# Redesigning a nanobody against a Lactobacillaceae NAD(P)H-binding protein

The target is an NAD(P)H-binding protein from Lactobacillaceae, possibly just one domain of it. The binder is a 114-residue nanobody.

Target sequence: MKIAISAATGHFGQLAIQELLKTVAAGDIVAVVRNREKGQRLLPAGITVRQADYTDEVAMTTALAGIDRLLFISSVPGGPVSRQQQHANVVKAAQAAGVSYVAPALRRRIRLSHRYLKIMWLLKLY

Starting nanobody: QVQLQESGGGLVQAGGSLRLSCAASGSTFSIQVAGWYRQAPGKQREFVAISYDKNERYAGSVKGRFTISRDNAKNTVYLQMNSLEPEDTAVYYCNVLINDDTYWGQGTQVTVSA

Predicted structure:
């Protein structure tokens, strides 16, 4: 069972990975990031780092290959593609790649409780 | 530097078959993920098939007609296209993940005449 985290080098993404590592092996975690070198530098050893941007549905499909669960972390507003289009790209990519479950991570809801993220992911596994 | 060479496209009558190849060179690493995408004139590029580990997934429009496969010894991915229809006319692109980086082929034209 493999879990991907999008936008994983951001503050929330790094916290989510730290929480997942308490119960999920590093080899089962894939970080999807815009800058692969930055991801390899900032993220814990053993985490697979794949490059994809929310603006590129096709690259995202390839990056999500073999992924069972995706934690979709919303992008910062103001990019070259609307947040709605980014969400649509990620959803289409996840469907094409065969991702079974996509959990949206709203910064306000989750930033105050790392246990919420853990409970949500674990309960959906069983 | 990784380079992808696509081949096998061409003109074929409806009901015919073609086999596309995409050979990766310039790396000692194996292909981790292989995919085929296509773009018809005036349309956005769309997903066709993807292969990772021992799994394969297909777009609904090609399921049962197209088969993706790989030869790891040759670092090559294939797309067998059977029962071709005029709606399959497009430029076909391979996309691969090697050593956690993605690469695109140049595209090969497939034209299916009625």
């Amino acid at each position: 069972m493999k879990i991907a985290i999008s936008a994983a080098t951001g503050h929330f993404g790094q916290l989510a990975i730290q929480e997942l590592l308490k119960t999920v092996a590093a080899g089962d975690i894939v970080a999807v990031v815009r800058n692969r070198e930055k991801g390899q530098r900032l993220l814990p050893a053993g985490i697979t780092v794949r490059q994809a941007d929310y603006t590129d549905e096709v690259a995202m499909t390839t990056a999500l290959a073999g992924i069972d669960r995706l934690l979709f972390i919303s992008s910062v507003p103001g990019g070259p593609v609307s947040r709605q289009q980014q969400h649509a790209n990620v959803v289409k990519a996840a469907q094409a790649a065969g991702v079974s479950y996509v959990a949206p991570a709203l910064r306000r809801r989750i930033r105050l409780s790392h246990r919420y993220l853990k409970i949500m992911w674990l309960l959906k596994l069983y | 530097q990784v380079q992808l060479q696509e081949s096998g496209g061409g003109l074929v009558q409806a009901g015919g078959s073609l086999r596309l190849s995409c050979a990766a060179s310039g790396s000692t690493f194996s292909i981790q993920v292989a995919g085929w995408y296509r773009q018809a004139p005036g349309k956005q590029r769309e997903f066709v098939a993807i292969s990772y580990d021992k799994n394969e997934r297909y777009a609904g429009s090609v399921k049962g007609r197209f088969t993706i496969s790989r030869d790891n010894a040759k670092n090559t991915v294939y797309l067998q296209m059977n029962s071709l229809e005029p709606e399959d006319t497009a430029v076909y692109y391979c996309n691969v993940l090697i050593n956690d980086d993605t690469y695109w082929g140049q595209g090969t034209q497939v034209t299916v005449s009625a």

The target's site includes a helical surface of small side chains (V58, A59, T61, T62, A63) and a helix end (Q95 to A97), with loop residues A65, G66 and G98 nearby. Alongside lie a strand (T48 to A52, its last residue entering a loop) and the positively charged R36. Numbering is sequential along each chain, with no antibody scheme.

Nothing here is measured: all structures and effects on binding are computed. Each step swaps residues in the parent, the best design so far, and is compared with it.

## Step 1: N99E

What's the verdict on N99E, in CDR3?

Prediction: Favourable; binding improves, and E99 is carried forward. Both residues hydrogen-bond to target R36 through their backbone. A negative charge might suit this arginine's neighbourhood, but no salt bridge appears, and the contacts leave the gain unexplained.

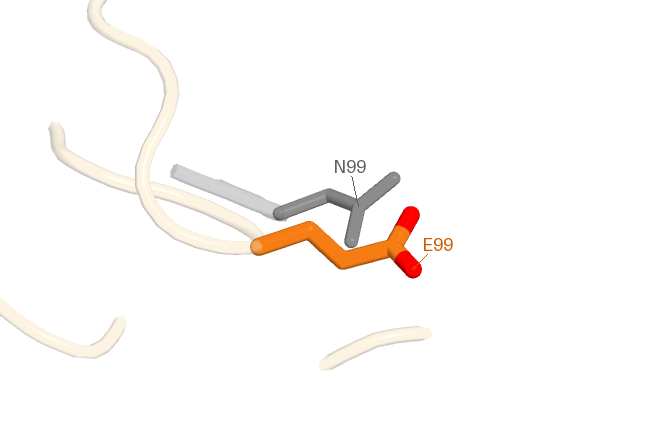
N99E, with no target residue close enough to draw; close-ups show old side chains in gray, new ones in orange and target residues in blue. Here and below, any dashes link polar atoms that lie close in one sampled model; the text counts only contacts that most of the models share.

## Step 2: Y52W

Is Y52W, in CDR2, deleterious to binding?

Prediction: Yes, deleterious, so the parent stays. Tryptophan covers target A65 and G66 as tyrosine does, but lacks the hydroxyl and loses the hydrogen bond to the target's A97 backbone. Binder D100 also leaves target T48. The missing bond may account for the cost in this parent.

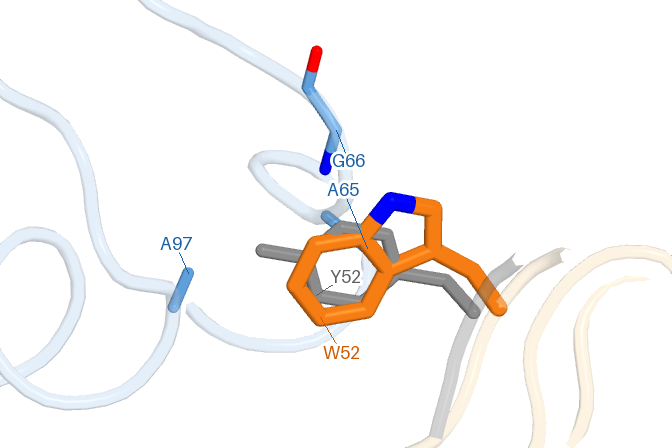
Y52W beside target A65, G66 and A97.

## Step 3: D100N and T102Q

Do the CDR3 swaps D100N and T102Q make this a weaker binder?

Prediction: No, a stronger one, and both are kept. N100 retains the backbone hydrogen bond to target R36, giving up aspartate's salt bridge to R50 and contact with T48. T102 only grazes the target, whereas the longer Q102 hydrogen-bonds to the target's backbone at Q51 and A59 and rests against A59 and T62. Framework Y37 gains a bond to the target's V58 backbone. Glutamine's reach is a plausible cause, though this step cannot separate the swaps.

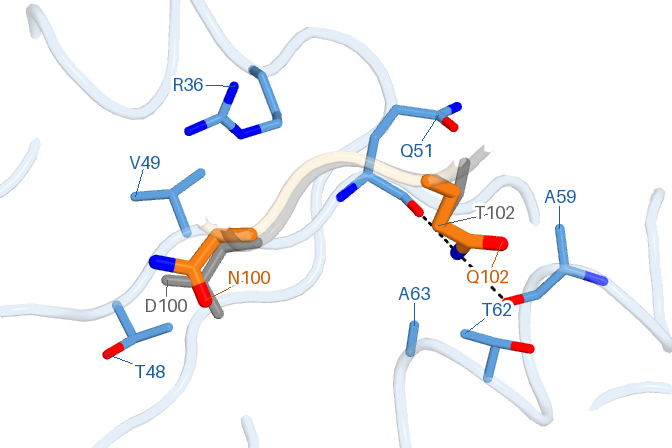
D100N and T102Q among target R36, T48, V49, Q51, A59, T62 and A63.

## Step 4: L97K

What verdict would you give L97K, in CDR3?

Prediction: Strongly unfavourable; binding drops sharply, and L97 stays. Leucine lies against target R50, while lysine touches target T62 instead, perhaps repelled by the arginine's like charge. Binder Y37 loses hydrogen bonds to target V58 and T62 and its contact with T61. New contacts from binder N95 and N100 apparently cannot compensate.

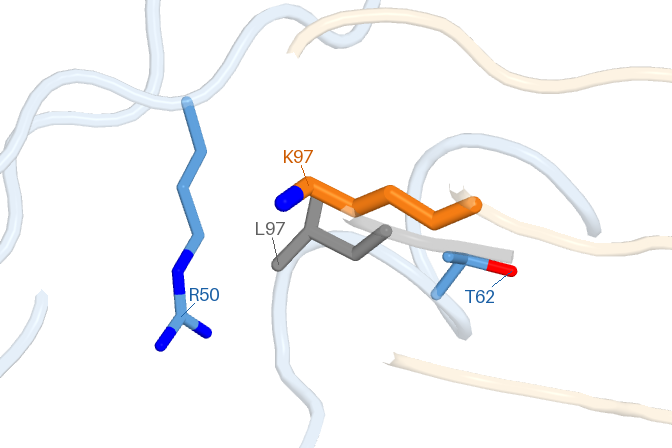
L97K near target R50 and T62.

## Step 5: N100W

What does N100W, in CDR3, do to the strength of the complex?

Prediction: Nothing notable, and the parent stands. Tryptophan trades the backbone bond to target R36 for one to Q51, and leans on T48 and R50. Binder Y37 and Q102 gain hydrogen bonds, but L97 loses target R50 and Q102 loses target T62. The gains and losses seem to cancel.

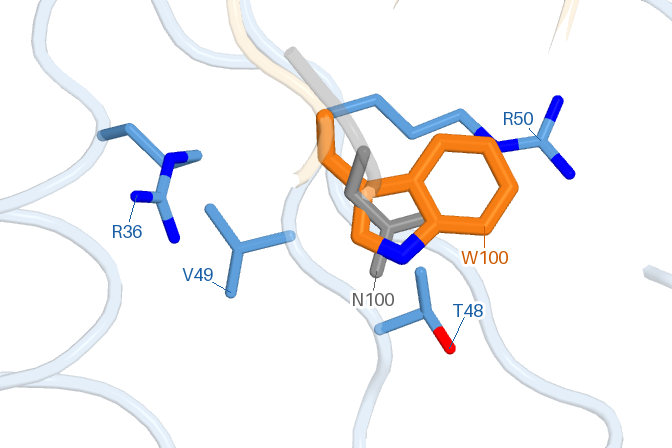
N100W with target R36, T48, V49 and R50.

## Step 6: Y52G and L97G

What's the verdict on Y52G in CDR2 together with L97G in CDR3?

Prediction: Very unfavourable, with much weaker binding; neither is kept. Glycine removes both the ring over target A65 and G66 and the leucine against target R50, and may loosen both loops. The variant has no reliable modelled pose, and the blame cannot be divided.

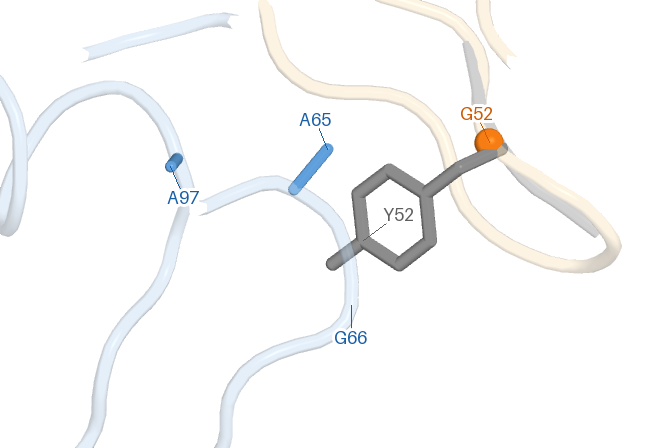
Y52G, with the variant laid onto the parent's pose, near target A65, G66 and A97.

## Step 7: Y52S and L97A

Are Y52S and L97A, at the same two positions, deleterious to binding?

Prediction: Yes, severely, and the parent stays. Serine scarcely reaches target A65 and G66, while alanine leaves target R50 and merely brushes T62. Binder Y37 and N95 lose contacts too, although binder K54 gains a salt bridge to target D68. Small side chains probably leave too much surface uncovered at one or both positions.

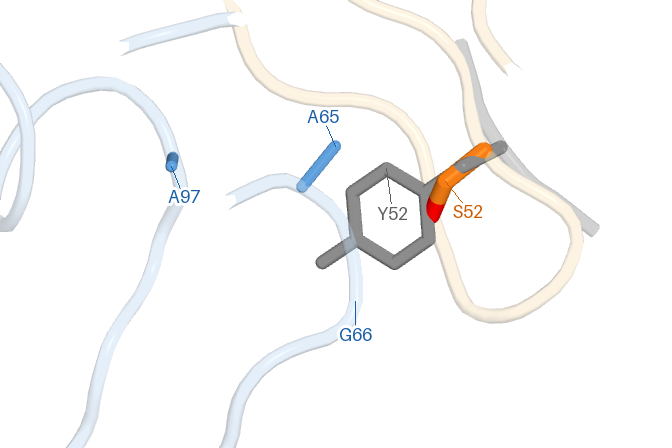
Y52S beside target A65, G66 and A97.

## Step 8: I50G

Does I50G, in CDR2, make this a weaker binder?

Prediction: Yes, far weaker, so I50 stays. Isoleucine sits against target T61, and with glycine no trustworthy pose emerges. The branched hydrocarbon probably fills space at the interface, and may also support the nanobody's own structure.

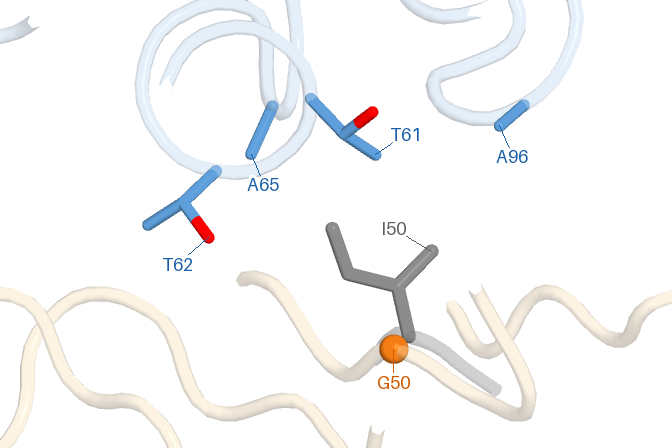
I50G near target T61, T62, A65 and A96.

## Step 9: V33P

What verdict would you give V33P, in CDR1?

Prediction: Neutral; binding is flat, and V33 stays. Proline keeps valine's contacts with target T62 and A65 and adds R50. Binder I50 shifts from target T61 to A65 and A97, Y37 gains a hydrogen bond, and N100 and Q102 each lose a contact. Either compact, nonpolar residue appears to fit.

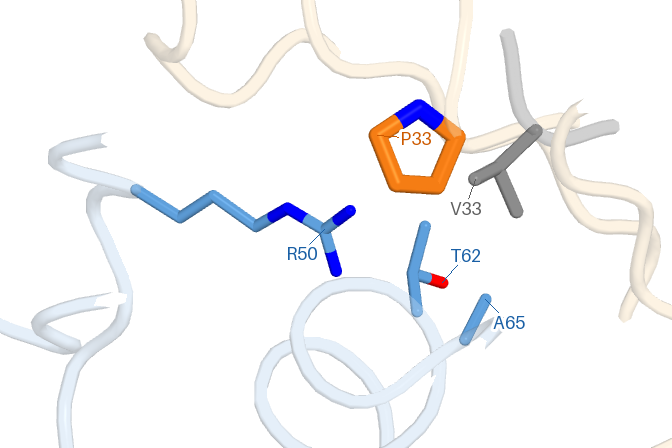
V33P with target R50, T62 and A65.

## Step 10: Y52W and Q102N

What do Y52W in CDR2 and Q102N in CDR3 do to the strength of the complex?

Prediction: Nothing notable, so neither is adopted. W52 again lacks the bond to target A97. N102 still bonds to the target's Q51 and A59 backbone but loses T62, while binder N100 moves from target R36 to V49 and Q51. That rearrangement may offset the losses, though neither swap is isolated here.

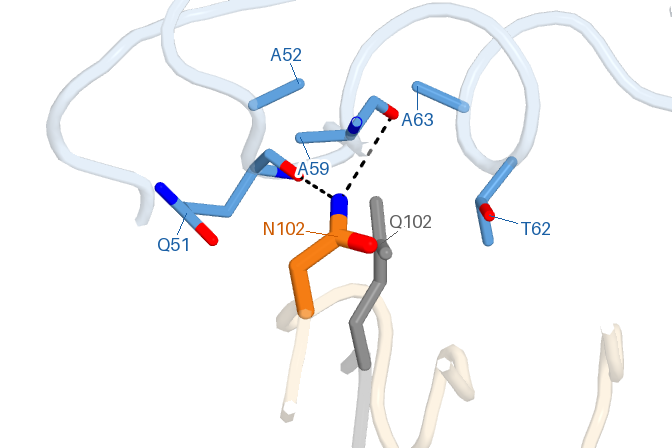
Q102N among target Q51, A52, A59, T62 and A63.

## Step 11: D101L

What's the verdict on D101L, in CDR3?

Prediction: Favourable; binding improves, and L101 joins the parent. Aspartate's salt bridge to target R36 disappears, but leucine lies against both R36 and Q51. Binder N100 exchanges its R36 bond for a backbone-to-backbone bond with target Q51 and contact with V49, and Y37 gains a bond to the target's T62 backbone. Arginine and glutamine have hydrocarbon stems, and covering them may be worth more than a salt bridge that competes with water.

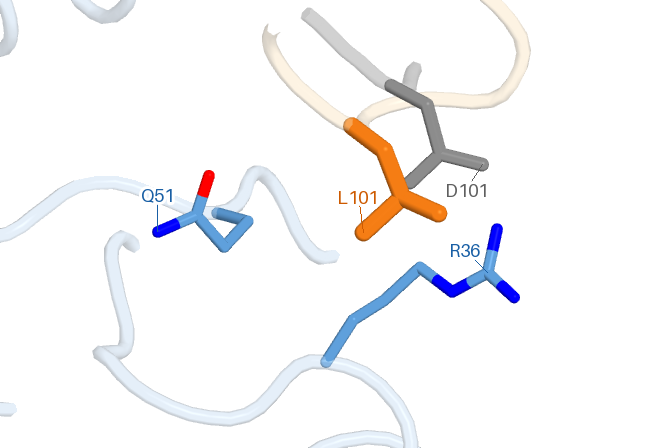
D101L beside target R36 and Q51.

## Step 12: F29G and Y52W

Are F29G in CDR1 and Y52W in CDR2 deleterious to binding?

Prediction: No, they are neutral together, and the parent stands. Position 29 has no lasting target contact with either residue, and both rings at 52 cover target A65 and G66. In this parent Y52 no longer bonds to target A97, so tryptophan may have less to lose than in step 2.

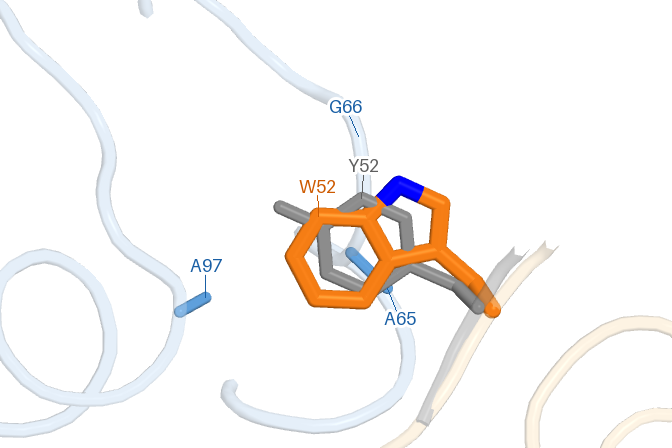
Y52W near target A65, G66 and A97.

## Step 13: Q102N

Does Q102N alone, in CDR3, make this a weaker binder?

Prediction: Yes, weaker, and Q102 stays. Asparagine, one carbon shorter, keeps the bond to the target's Q51 backbone and still touches A59 and T62, but loses the A59 hydrogen bond. Binder Y37 loses its bond to the target's T62 backbone. Asparagine makes both bonds in step 10, so its reach seems to depend on the surrounding residues.

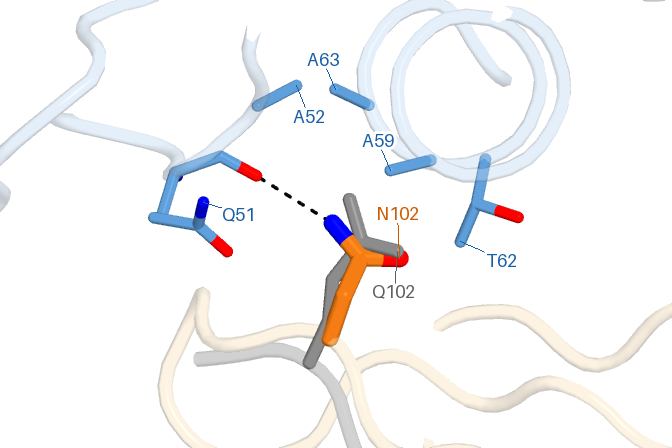
Q102N with target Q51, A52, A59, T62 and A63.

## Step 14: Y52G and L101I

What verdict would you give Y52G in CDR2 with L101I in CDR3?

Prediction: Unfavourable; binding goes down, and both are dropped. G52 has no stable target contact. Isoleucine, branching closer to the backbone than leucine, touches target R36 but misses Q51, and binder N100 lets go of target V49 and Q51. Binder K54 gains a salt bridge to target D68, as in step 7. Either swap could explain the decline.

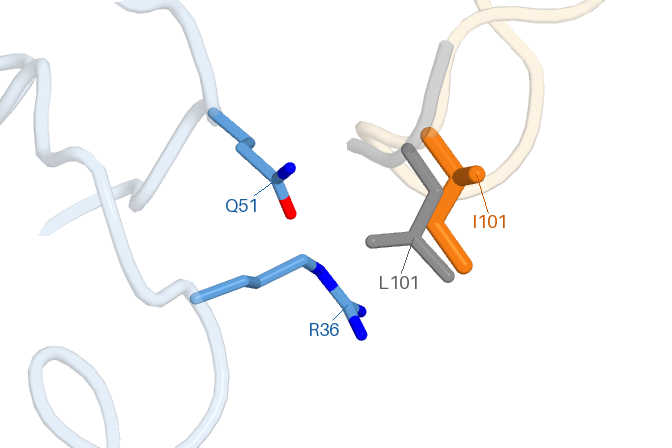
L101I beside target R36 and Q51.

## Step 15: F29G

What does F29G alone, in CDR1, do to the strength of the complex?

Prediction: Nothing notable, and F29 stays. Neither residue consistently touches the target. This suggests that F29G is not masking a cost of Y52W in step 12.

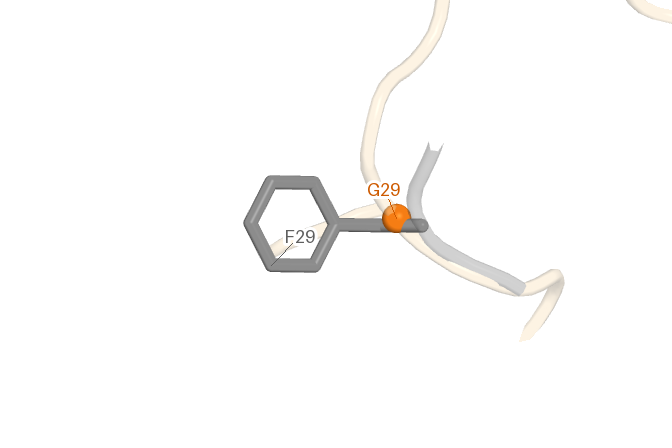
F29G, with no target residue close enough to draw.

## Step 16: Y52D

What's the verdict on Y52D, in CDR2?

Prediction: Unfavourable, with weaker binding, so Y52 stays. Aspartate hydrogen-bonds to the target's G66 backbone but no longer covers A65 and G66. Binder N100 gains a bond to target R50 while losing V49 and Q51, and Y37 loses its bond to the target's T62 backbone. This flat, uncharged patch seems to suit a broad ring better than a short acid.

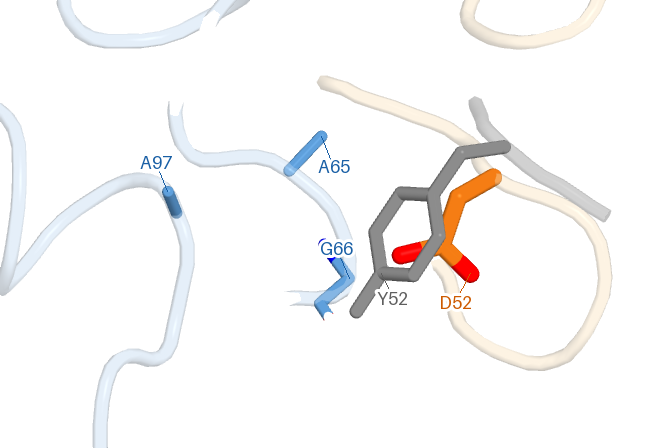
Y52D near target A65, G66 and A97.

## Step 17: I50V and L101G

Are I50V in CDR2 and L101G in CDR3 deleterious to binding?

Prediction: Yes, deleterious; the parent stays. Valine leaves target T61 and only skims A65. Glycine loses target Q51 and hardly meets R36, while binder N100 shifts from target R50 to R36. Both swaps remove nonpolar bulk, a likely cause, though their shares are unknown.

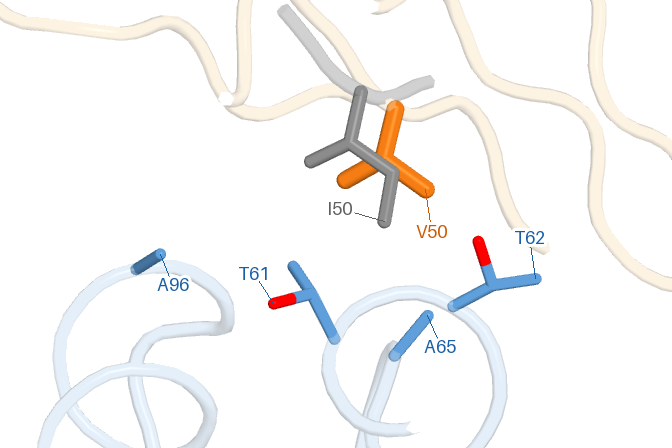
I50V among target T61, T62, A65 and A96.

## Step 18: E99N

Does E99N, restoring the original CDR3 residue, make this a weaker binder?

Prediction: No, binding is about the same, and E99 stays. The backbone bond to target R36 persists with either side chain. The advantage from step 1 thus seems to depend on the rest of the loop, for reasons the contacts do not reveal.

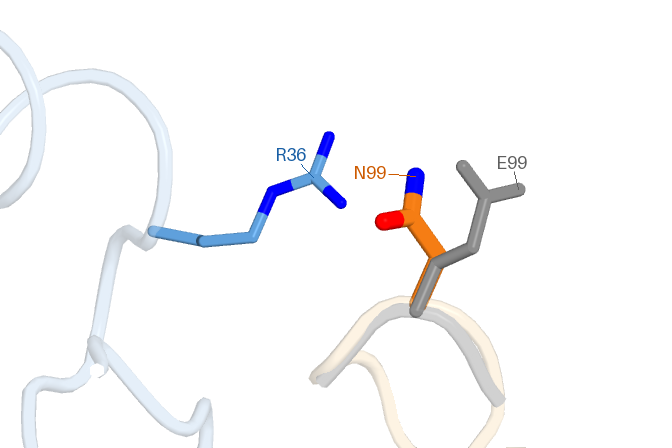
E99N beside target R36.

## Step 19: Q102S

What verdict would you give Q102S, in CDR3?

Prediction: Strongly unfavourable; binding falls steeply, and Q102 stays. Serine loses both hydrogen bonds to the target's backbone and only grazes Q51 and A59. Binder Y37 also loses its bonds to the target's V58 and T62 backbone and its contact with T61. Serine is probably too short to bridge strand and helix, which supports a role for glutamine in step 3.

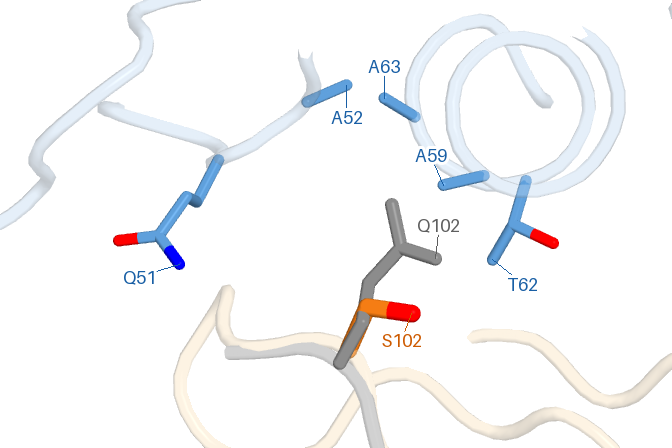
Q102S with target Q51, A52, A59, T62 and A63.

## The resulting design

The best design comes from step 11 and carries N99E, D100N, D101L and T102Q, all in CDR3. It is predicted to bind far better than the start, with a confidently modelled interface.

Final nanobody: QVQLQESGGGLVQAGGSLRLSCAASGSTFSIQVAGWYRQAPGKQREFVAISYDKNERYAGSVKGRFTISRDNAKNTVYLQMNSLEPEDTAVYYCNVLIENLQYWGQGTQVTVSA

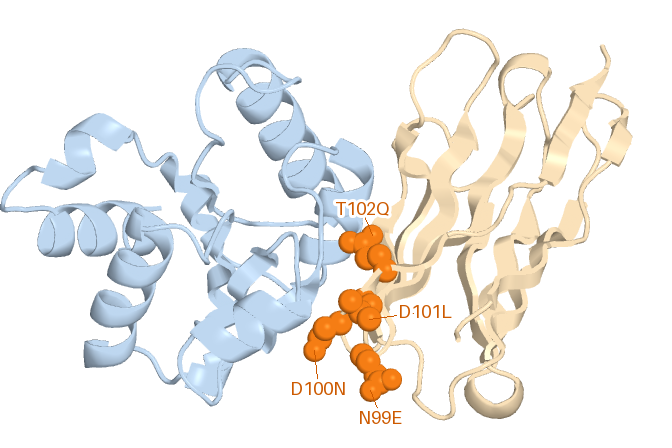
The whole final complex, with the target pale blue, the binder pale orange and side chains that differ from the start as orange spheres.

## What this target wants

The predictions favour glutamine at binder position 102, long enough to bond to the target's backbone at both Q51 and A59. They favour leucine at 101 against target R36 and Q51, leucine at 97 against target R50, and isoleucine at 50 against target T61. Position 52 prefers an aromatic ring over target A65 and G66, with tyrosine more dependable than tryptophan.

Binder Y37, R45, F47, N95 and W104 meet the target's helical surface, and R57 bonds to its Q95 and A96 backbone. None of these is swapped, so their preferences are untested. Positions 29, 33, 99 and 100 look more tolerant, with 99 and 100 making their hydrogen bonds through the backbone.

The predictions argue against lysine at 97, aspartate at 52, glycine at 50 and serine at 102, and more tentatively against shrinking 97 or 101. They also give little reason to chase salt bridges with the target's arginines: the design improves while giving up two, as close packing and backbone hydrogen bonds take their place.